Student: The target is a bacterial YdeI/OmpD-associated family protein: MTDLGDNLAVWHGASESVEGVPAIRAEHVQAWRDWLSANSYTVPEIWLIIHDRGAGTPSVGFHDAIEHALCFGWVDSRAVRRDHDSVYVAFAPRHPSTVWGPASRRRAERMIEAGLMRPPGQHLIDQARAAGTWEAPKDARARS

The starting binder is an antibody Fv: VH: QVQLKESGPGLVAPSQSLSITCTVSGFSLTNYIVNWVRQPPGKGLEWLGMIFPNGSTYYNSALKSRLSISKDNSKSQVFLKMNSLHTDDTARYYCAREQDLIFKYWGQGTTLTVSS VL: DIQMTQSPASLSASVGETVTITCRASGNVFFLFAWYQQKQGKSPQLLVYYTKKLADGVPSRFSGSGSGTQYSLKINSLQPEDFGSYYCQHTLRLPLTFGGGTKLEIK

Co-folded model of the target and the binder:
Amino acid sequence: MTDLGDNLAVWHGASESVEGVPAIRAEHVQAWRDWLSANSYTVPEIWLIIHDRGAGTPSVGFHDAIEHALCFGWVDSRAVRRDHDSVYVAFAPRHPSTVWGPASRRRAERMIEAGLMRPPGQHLIDQARAAGTWEAPKDARARS
Amino acid sequence: QVQLKESGPGLVAPSQSLSITCTVSGFSLTNYIVNWVRQPPGKGLEWLGMIFPNGSTYYNSALKSRLSISKDNSKSQVFLKMNSLHTDDTARYYCAREQDLIFKYWGQGTTLTVSS
Amino acid sequence: DIQMTQSPASLSASVGETVTITCRASGNVFFLFAWYQQKQGKSPQLLVYYTKKLADGVPSRFSGSGSGTQYSLKINSLQPEDFGSYYCQHTLRLPLTFGGGTKLEIK
Repeated sequence: MTDLGDNLAVWHGASESVEGVPAIRAEHVQAWRDWLSANSYTVPEIWLIIHDRGAGTPSVGFHDAIEHALCFGWVDSRAVRRDHDSVYVAFAPRHPSTVWGPASRRRAERMIEAGLMRPPGQHLIDQARAAGTWEAPKDARARS
Repeated sequence: QVQLKESGPGLVAPSQSLSITCTVSGFSLTNYIVNWVRQPPGKGLEWLGMIFPNGSTYYNSALKSRLSISKDNSKSQVFLKMNSLHTDDTARYYCAREQDLIFKYWGQGTTLTVSS
Repeated sequence: DIQMTQSPASLSASVGETVTITCRASGNVFFLFAWYQQKQGKSPQLLVYYTKKLADGVPSRFSGSGSGTQYSLKINSLQPEDFGSYYCQHTLRLPLTFGGGTKLEIK
């Protein structure tokens, strides 16, 4: 019996953990997308190590990490300081009931236009459109 | 109960040095970052620096040449030292515990007056 | 360094009114944004974190919002205990910076 069995998610690239959840590095956008493609539908949460620009350690940036996670139906949720020039950022599946704001909508539209959106991300967008929460009124709480 | 309490000299002359002690309880300094923040009378909050569980320290660049943060884990104490005091250093000094990049727990602060 | 421009610097309002305080960051701080309340003579207390999450024990009349560089704190139906000073903060990267503060006064 192995920890890599079919009944548990495989923690590819994990070298650290925060609160019992593995933390991974992604040196660039494609590494992050590869991890999401392989793991996003089975893994409940991951910490991504993000370094400041100019820190000397290659990593996907905060902006790119958020945009590409959205393509796989994932969202950032928490951050924990790792050291003076890096943080851990928690990513997990986006809750279907989460209200879409203008920034998230523009992000999704950019990813669709670029041909980078994936089925899990598109499905969440389609659900929001069908439920009337994609372009929800200013007070979305009153409708939900 | 997480608590932090600052203690310091109250009144210090210009050009002298400041030492303020933050005594903590309810948590271990080996597990949490502690930050120092000051507030001049009637003014806003200014971040001074931080100390990590492993003892690494980082400072506000404007004050870096005059600041030193250290700790004694066994005594549950964090120390802020500042040299070459100026009247503009008159302020209330706070220590705060960082968790999830936020300062949930603050001490009550201690006032430093720099005057002849 | 990311600078925080908080407005207004002071605000007078009556109990029962709704007020909004704003902060603009000089760069994108994503969700890493907090609000603190400070009553006269007391230490700051965490009010809102991660842009819109209420700290434990904070009444639901408080709400935070924003993204990118624009963030707001809204207080519905002001109560006597809400008067005091409010500070925004980003925690994206060092140095950590606070807004200049907003003093909320009765009337």

Where do they meet?

Tutor: Along the target strand from Asp76 to Asp83, with nearby Val87, loop residues Asp52 and His84, and a helix bearing Phe62 and His63. Numbering is sequential along each chain; residues marked heavy or light are the binder's, and all others are the target's. Every structure and binding effect here is computed, not measured.

Student: What comes of the first trial, heavy Ser56→Arg with light Phe30→Tyr?

Tutor: The pair is expected to enhance affinity and becomes the incumbent, the design to build on and beat. In CDR-L1, light Tyr30 adds a hydroxyl while keeping an aromatic ring against Phe62 and His63. Heavy position 56 has no lasting contact either way. Elsewhere, light Leu94 gains a backbone hydrogen bond with His84, but neither swap clearly explains the improvement.

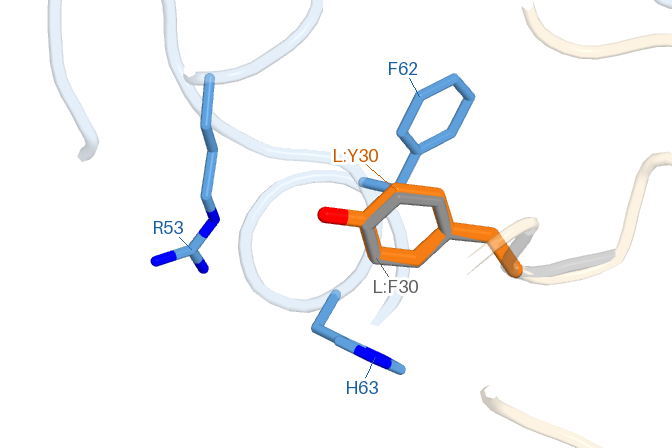
Light Phe30→Tyr near Phe62 and His63, with the old binder laid onto the new pose (old side chain gray, new orange, target residues blue). Throughout, dashed lines are the polar contacts of just the one model drawn; some don't hold up in repeat predictions, and the text doesn't count them.

Student: And light Arg93→Ser with light Leu94→Ile, in CDR-L3?

Tutor: That ranks worse. Serine hydrogen-bonds to Asp52 where arginine makes a salt bridge, so the missing charge may matter. Isoleucine keeps the backbone bond to His84 but gives up leucine's contact with Arg81.

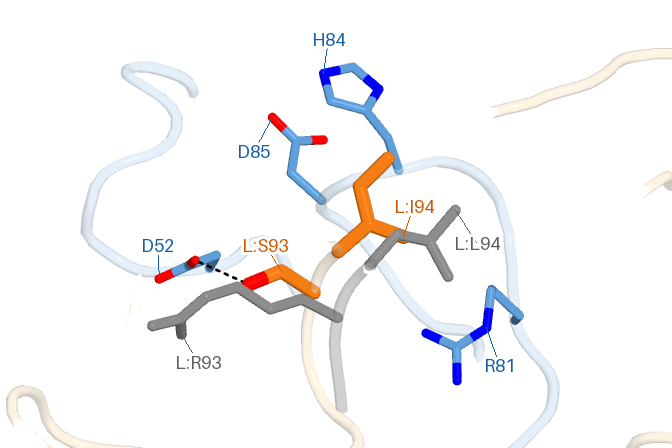
Light Arg93→Ser and Leu94→Ile beside Asp52, Arg81, His84 and Asp85.

Student: What about heavy Phe52→Glu, light Tyr30→Thr and light Arg93→Ser?

Tutor: This variant is predicted to bind far worse and cannot be placed reliably, so only the old contacts offer clues. It removes one ring from Arg81 and Arg82, another from Phe62 and His63, and the charge facing Asp52.

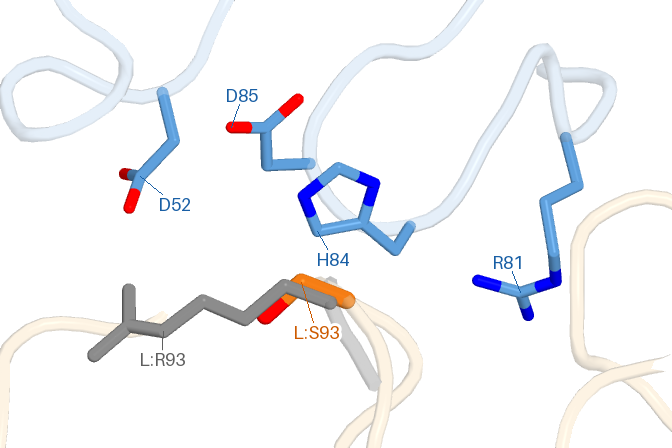
Light Arg93→Ser near Asp52 and Asp85, laid onto the earlier design's pose.

Student: Suppose light Lys53→Ser accompanies light Arg93→Tyr.

Tutor: That is expected to reduce affinity sharply, and no dependable pose emerges. Light Lys53, in CDR-L2, only grazes Ser77, so the likelier cause is that tyrosine cannot form the salt bridge to Asp52.

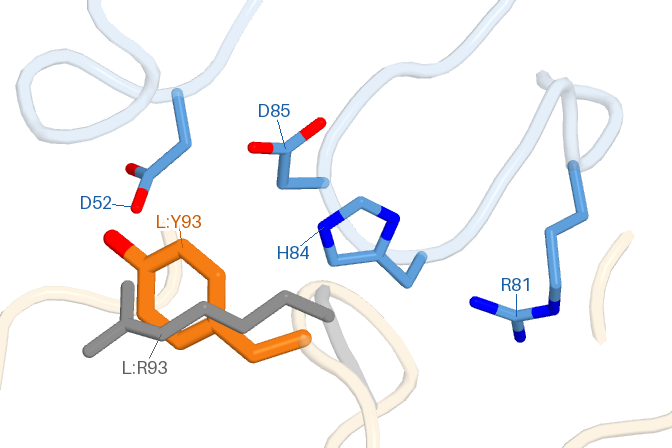
Light Arg93→Tyr near Asp52 and His84, overlaid on the earlier pose.

Student: How do heavy Leu101→Ile and light Leu94→Arg fare?

Tutor: They rank far worse, with the binding mode unresolved. Heavy Leu101, in CDR-H3, lies against Ala79, Val80, Arg81 and Val87, where isoleucine's branch closer to the backbone may fit poorly. Light Arg94 would also bring positive charge near Arg81. Either could be responsible.

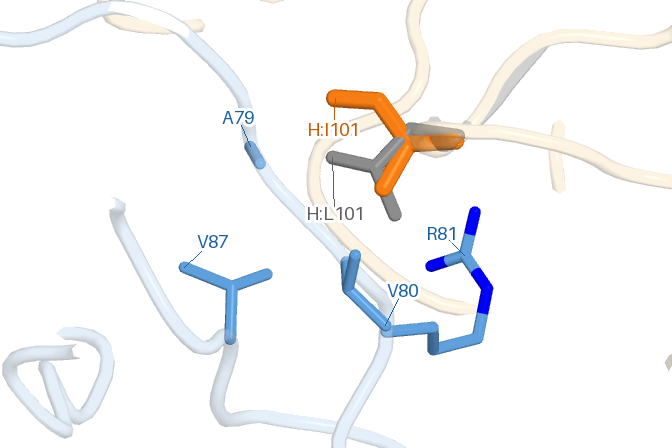
Heavy Leu101→Ile with Ala79, Val80, Arg81 and Val87, on the earlier pose.

Student: And heavy Leu101→Ile with light Leu92→Lys and light Arg93→Trp?

Tutor: The trio is predicted to be very harmful and yields no trustworthy structure. Besides reshaping the side chain on the strand, it puts a charge where light Leu92 meets hydrophobic Phe62 and removes the partner of Asp52.

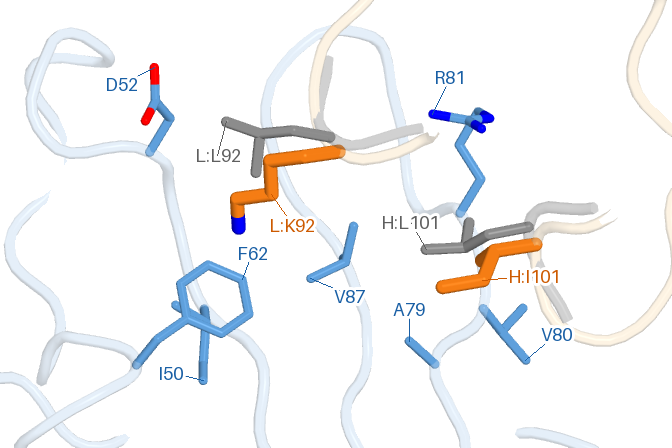
Heavy Leu101→Ile and light Leu92→Lys near Phe62, Arg81 and Val87, on the earlier pose.

Student: What of heavy Leu101→Gln with light Leu94→Phe?

Tutor: Predicted binding is much worse, and the placement is uncertain. Glutamine brings a polar amide to a largely nonpolar patch, while phenylalanine may be too bulky for leucine's spot against Arg81 and His84.

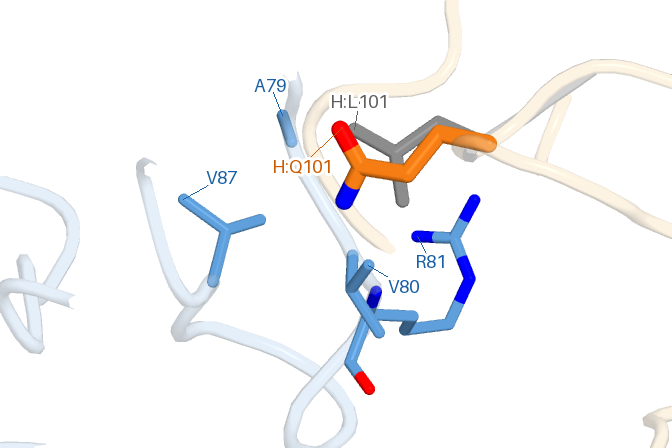
Heavy Leu101→Gln near Ala79, Val80 and Val87, overlaid on the earlier pose.

Student: Take heavy Leu101→Gln, light Tyr30→Met and light Thr91→Met.

Tutor: These rank far worse, with no convincing pose. The polar amide returns, and the ring against Phe62 goes. Light Thr91 bonds to Arg81 through its backbone, which a longer side chain might displace.

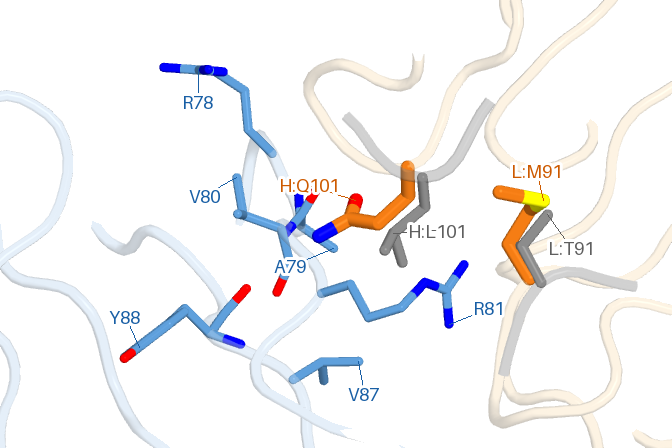
Heavy Leu101→Gln and light Thr91→Met near Ala79, Arg81 and Val87, on the earlier pose.

Student: What happens with light Leu92→Trp and light Arg93→Lys?

Tutor: The design is predicted to bind better and becomes the incumbent. Where leucine touches Phe62, light Trp92 rests against Asp52 and Val87, and its backbone hydrogen-bonds to Arg81. Light Lys93 preserves the Asp52 salt bridge. The broad indole plausibly fills this surface better, though neither swap is tested alone.

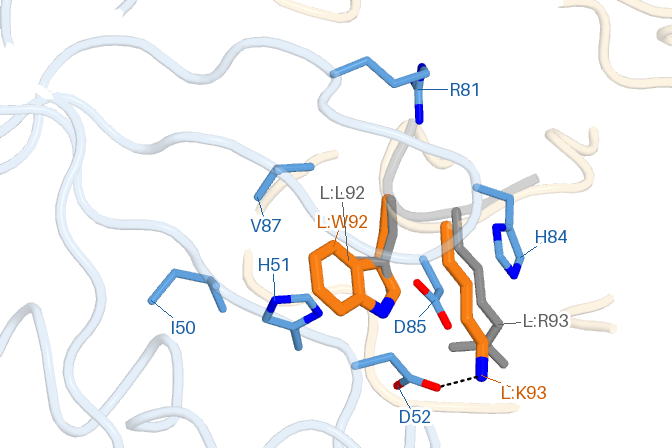
Light Leu92→Trp and Arg93→Lys with Asp52, Arg81 and Val87.

Student: How about heavy Tyr58→Gln and heavy Asp100→Leu?

Tutor: Together they are expected to reduce affinity greatly. In CDR-H2, heavy Tyr58 covers Asp83 and His84, whereas glutamine only brushes His84. Heavy Leu100 still touches Arg78 but cannot replace aspartate's salt bridge. Both losses may contribute.

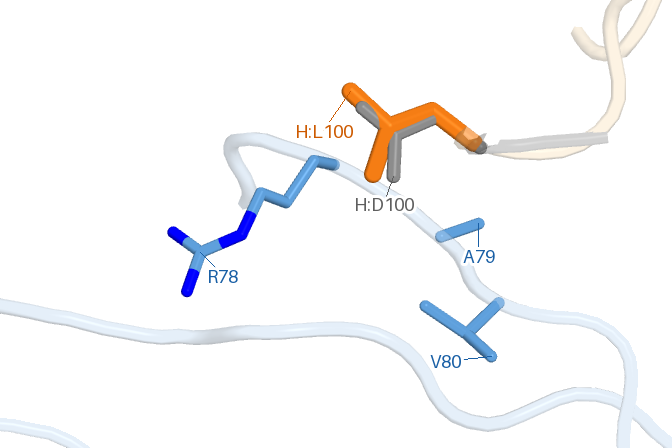
Heavy Asp100→Leu beside Arg78, Ala79 and Val80.

Student: And light Phe31→Asn with light Lys53→Leu?

Tutor: That trial ranks far worse. Local contacts hardly explain it: light position 31 has no stable contact in the incumbent or the variant, and light position 53 loses only a faint touch on Ser77. The pose shifts, however, and light Tyr50 loses its hydrogen bond to the Ala79 backbone.

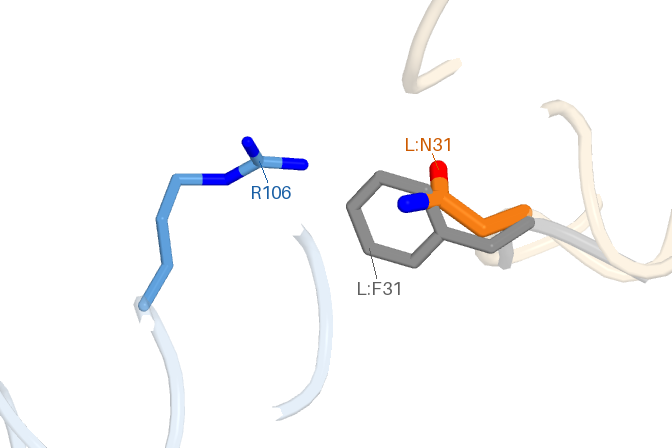
Light Phe31→Asn with Arg106, the old binder laid onto the new pose.

Student: What do heavy Phe52→Leu, light Leu94→Arg and light Leu96→Phe do?

Tutor: They are predicted to be very harmful, leaving the complex ill defined. All three positions border Arg81, light Leu96 only marginally. Removing a ring, adding a like charge and adding bulk could each disturb that arginine's surroundings.

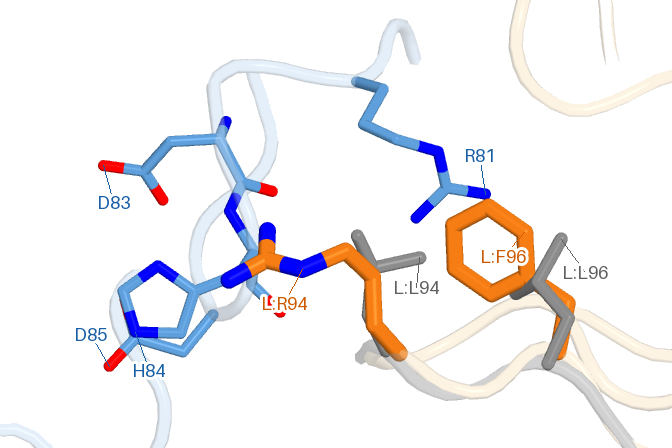
Light Leu94→Arg and Leu96→Phe near Arg81 and His84, on the earlier pose.

Student: Consider heavy Phe52→Pro with light Leu32→Gln.

Tutor: Expected affinity falls steeply, and no pose is credible. Proline takes the ring off Arg81 and Arg82 and may distort CDR-H2. Glutamine puts a polar group where light Leu32 makes hydrophobic contact with Phe62.

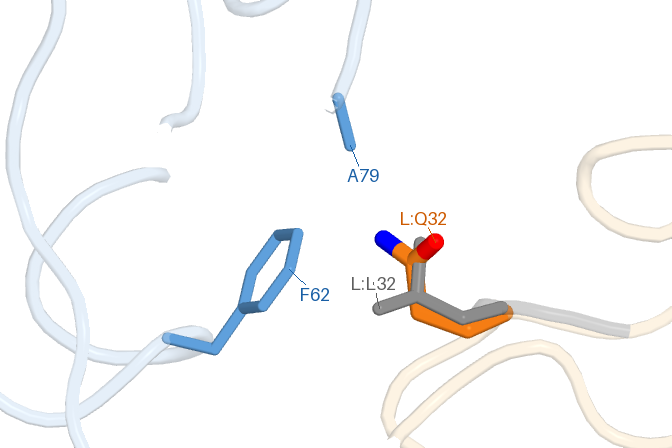
Light Leu32→Gln near Phe62 and Ala79, overlaid on the earlier pose.

Student: What about light Tyr30→Val, light Tyr50→Phe and light Leu96→Met?

Tutor: This ranks worse. Valine scarcely reaches Phe62, where tyrosine covers both it and His63. In CDR-L2, light Phe50 stays against Arg78 but lacks the hydroxyl to bond with the Ala79 backbone. Methionine, like leucine, just skims Arg81. Heavy Asp100 also loses its Arg78 salt bridge, and new contacts, including one between light Lys53 and Asp76, apparently do not compensate.

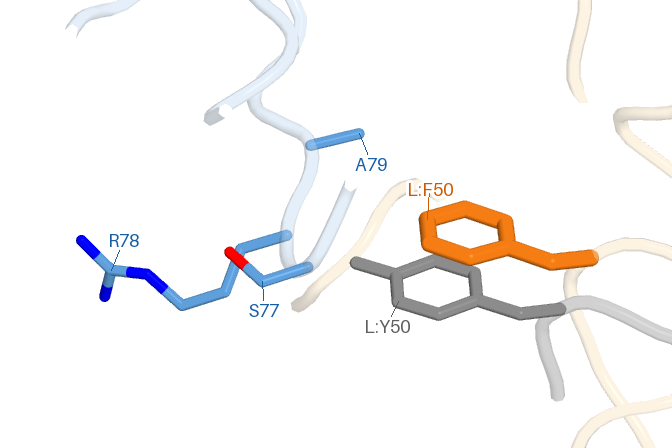
Light Tyr50→Phe beside Ser77, Arg78 and Ala79.

Student: And heavy Asp100→Glu, heavy Ile102→Asn and light Thr91→Ser?

Tutor: These are predicted to be helpful, and all join the incumbent. Heavy Glu100 keeps the Arg78 salt bridge and now also lies against that arginine, perhaps thanks to its extra methylene. Light Ser91 retains the backbone bond to Arg81, and heavy position 102 has no persistent contact before or after. Light Tyr50 switches its hydrogen bond from Ala79 to Asp76. Glutamate is a plausible source of the gain, but the credit cannot be separated.

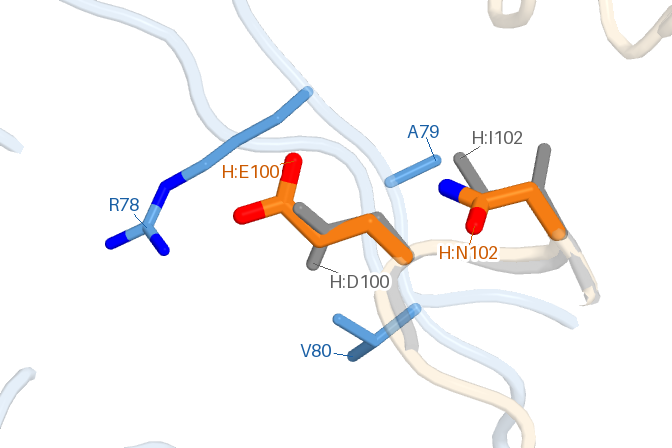
Heavy Asp100→Glu and Ile102→Asn with Arg78, Ala79 and Val80.

Student: How does heavy Tyr58→Val with light Tyr50→Phe compare?

Tutor: It is predicted to bind far worse. Valine keeps little of tyrosine's contact with His84. Light Phe50 touches Asp76 without the hydrogen bond and leaves Ser77 and Arg78. The Arg78 salt bridge disappears, as in the other trial with this swap, suggesting that the hydroxyl helps organize this corner.

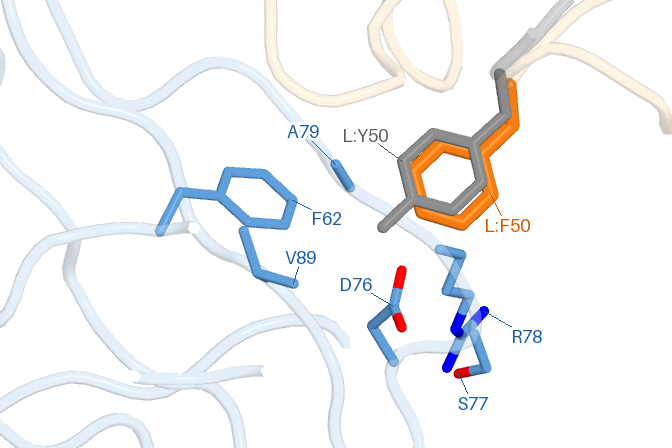
Light Tyr50→Phe among Asp76, Ser77, Arg78 and Ala79.

Student: Which design is best overall?

Tutor: The incumbent carrying heavy Ser56→Arg, Asp100→Glu and Ile102→Asn, plus light Phe30→Tyr, Thr91→Ser, Leu92→Trp and Arg93→Lys. It ranks far better than the start, and its interface is predicted with confidence.

Its sequence is: VH: QVQLKESGPGLVAPSQSLSITCTVSGFSLTNYIVNWVRQPPGKGLEWLGMIFPNGRTYYNSALKSRLSISKDNSKSQVFLKMNSLHTDDTARYYCAREQELNFKYWGQGTTLTVSS VL: DIQMTQSPASLSASVGETVTITCRASGNVYFLFAWYQQKQGKSPQLLVYYTKKLADGVPSRFSGSGSGTQYSLKINSLQPEDFGSYYCQHSWKLPLTFGGGTKLEIK

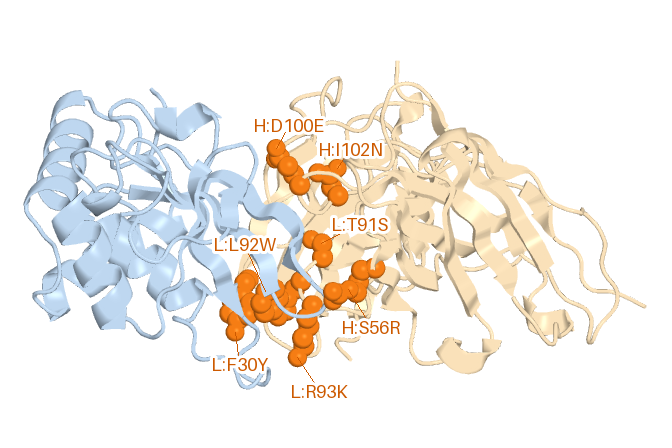
The whole final complex, target pale blue and binder pale orange, with side chains that differ from the start as orange spheres.

Student: So what does this target want from a binder?

Tutor: The predictions favor matched charges: heavy Glu98 for Arg81, an acid at heavy 100 for Arg78, and lysine or arginine at light 93 for Asp52. Around Arg81 they favor a ring at heavy 52, leucines at heavy 101 and light 94, a small side chain at light 91 and tryptophan at light 92. Toward the edges they favor an aromatic at light 30 and leucine at light 32 against Phe62, tyrosine at heavy 58 on His84, and a hydrogen-bonding tyrosine at light 50.

Because the swaps come in groups, each preference is an inference. The predictions argue against neutralizing the salt bridges, shrinking the contacting rings, putting polar groups on the hydrophobic contacts, and bringing positive charge next to Arg81.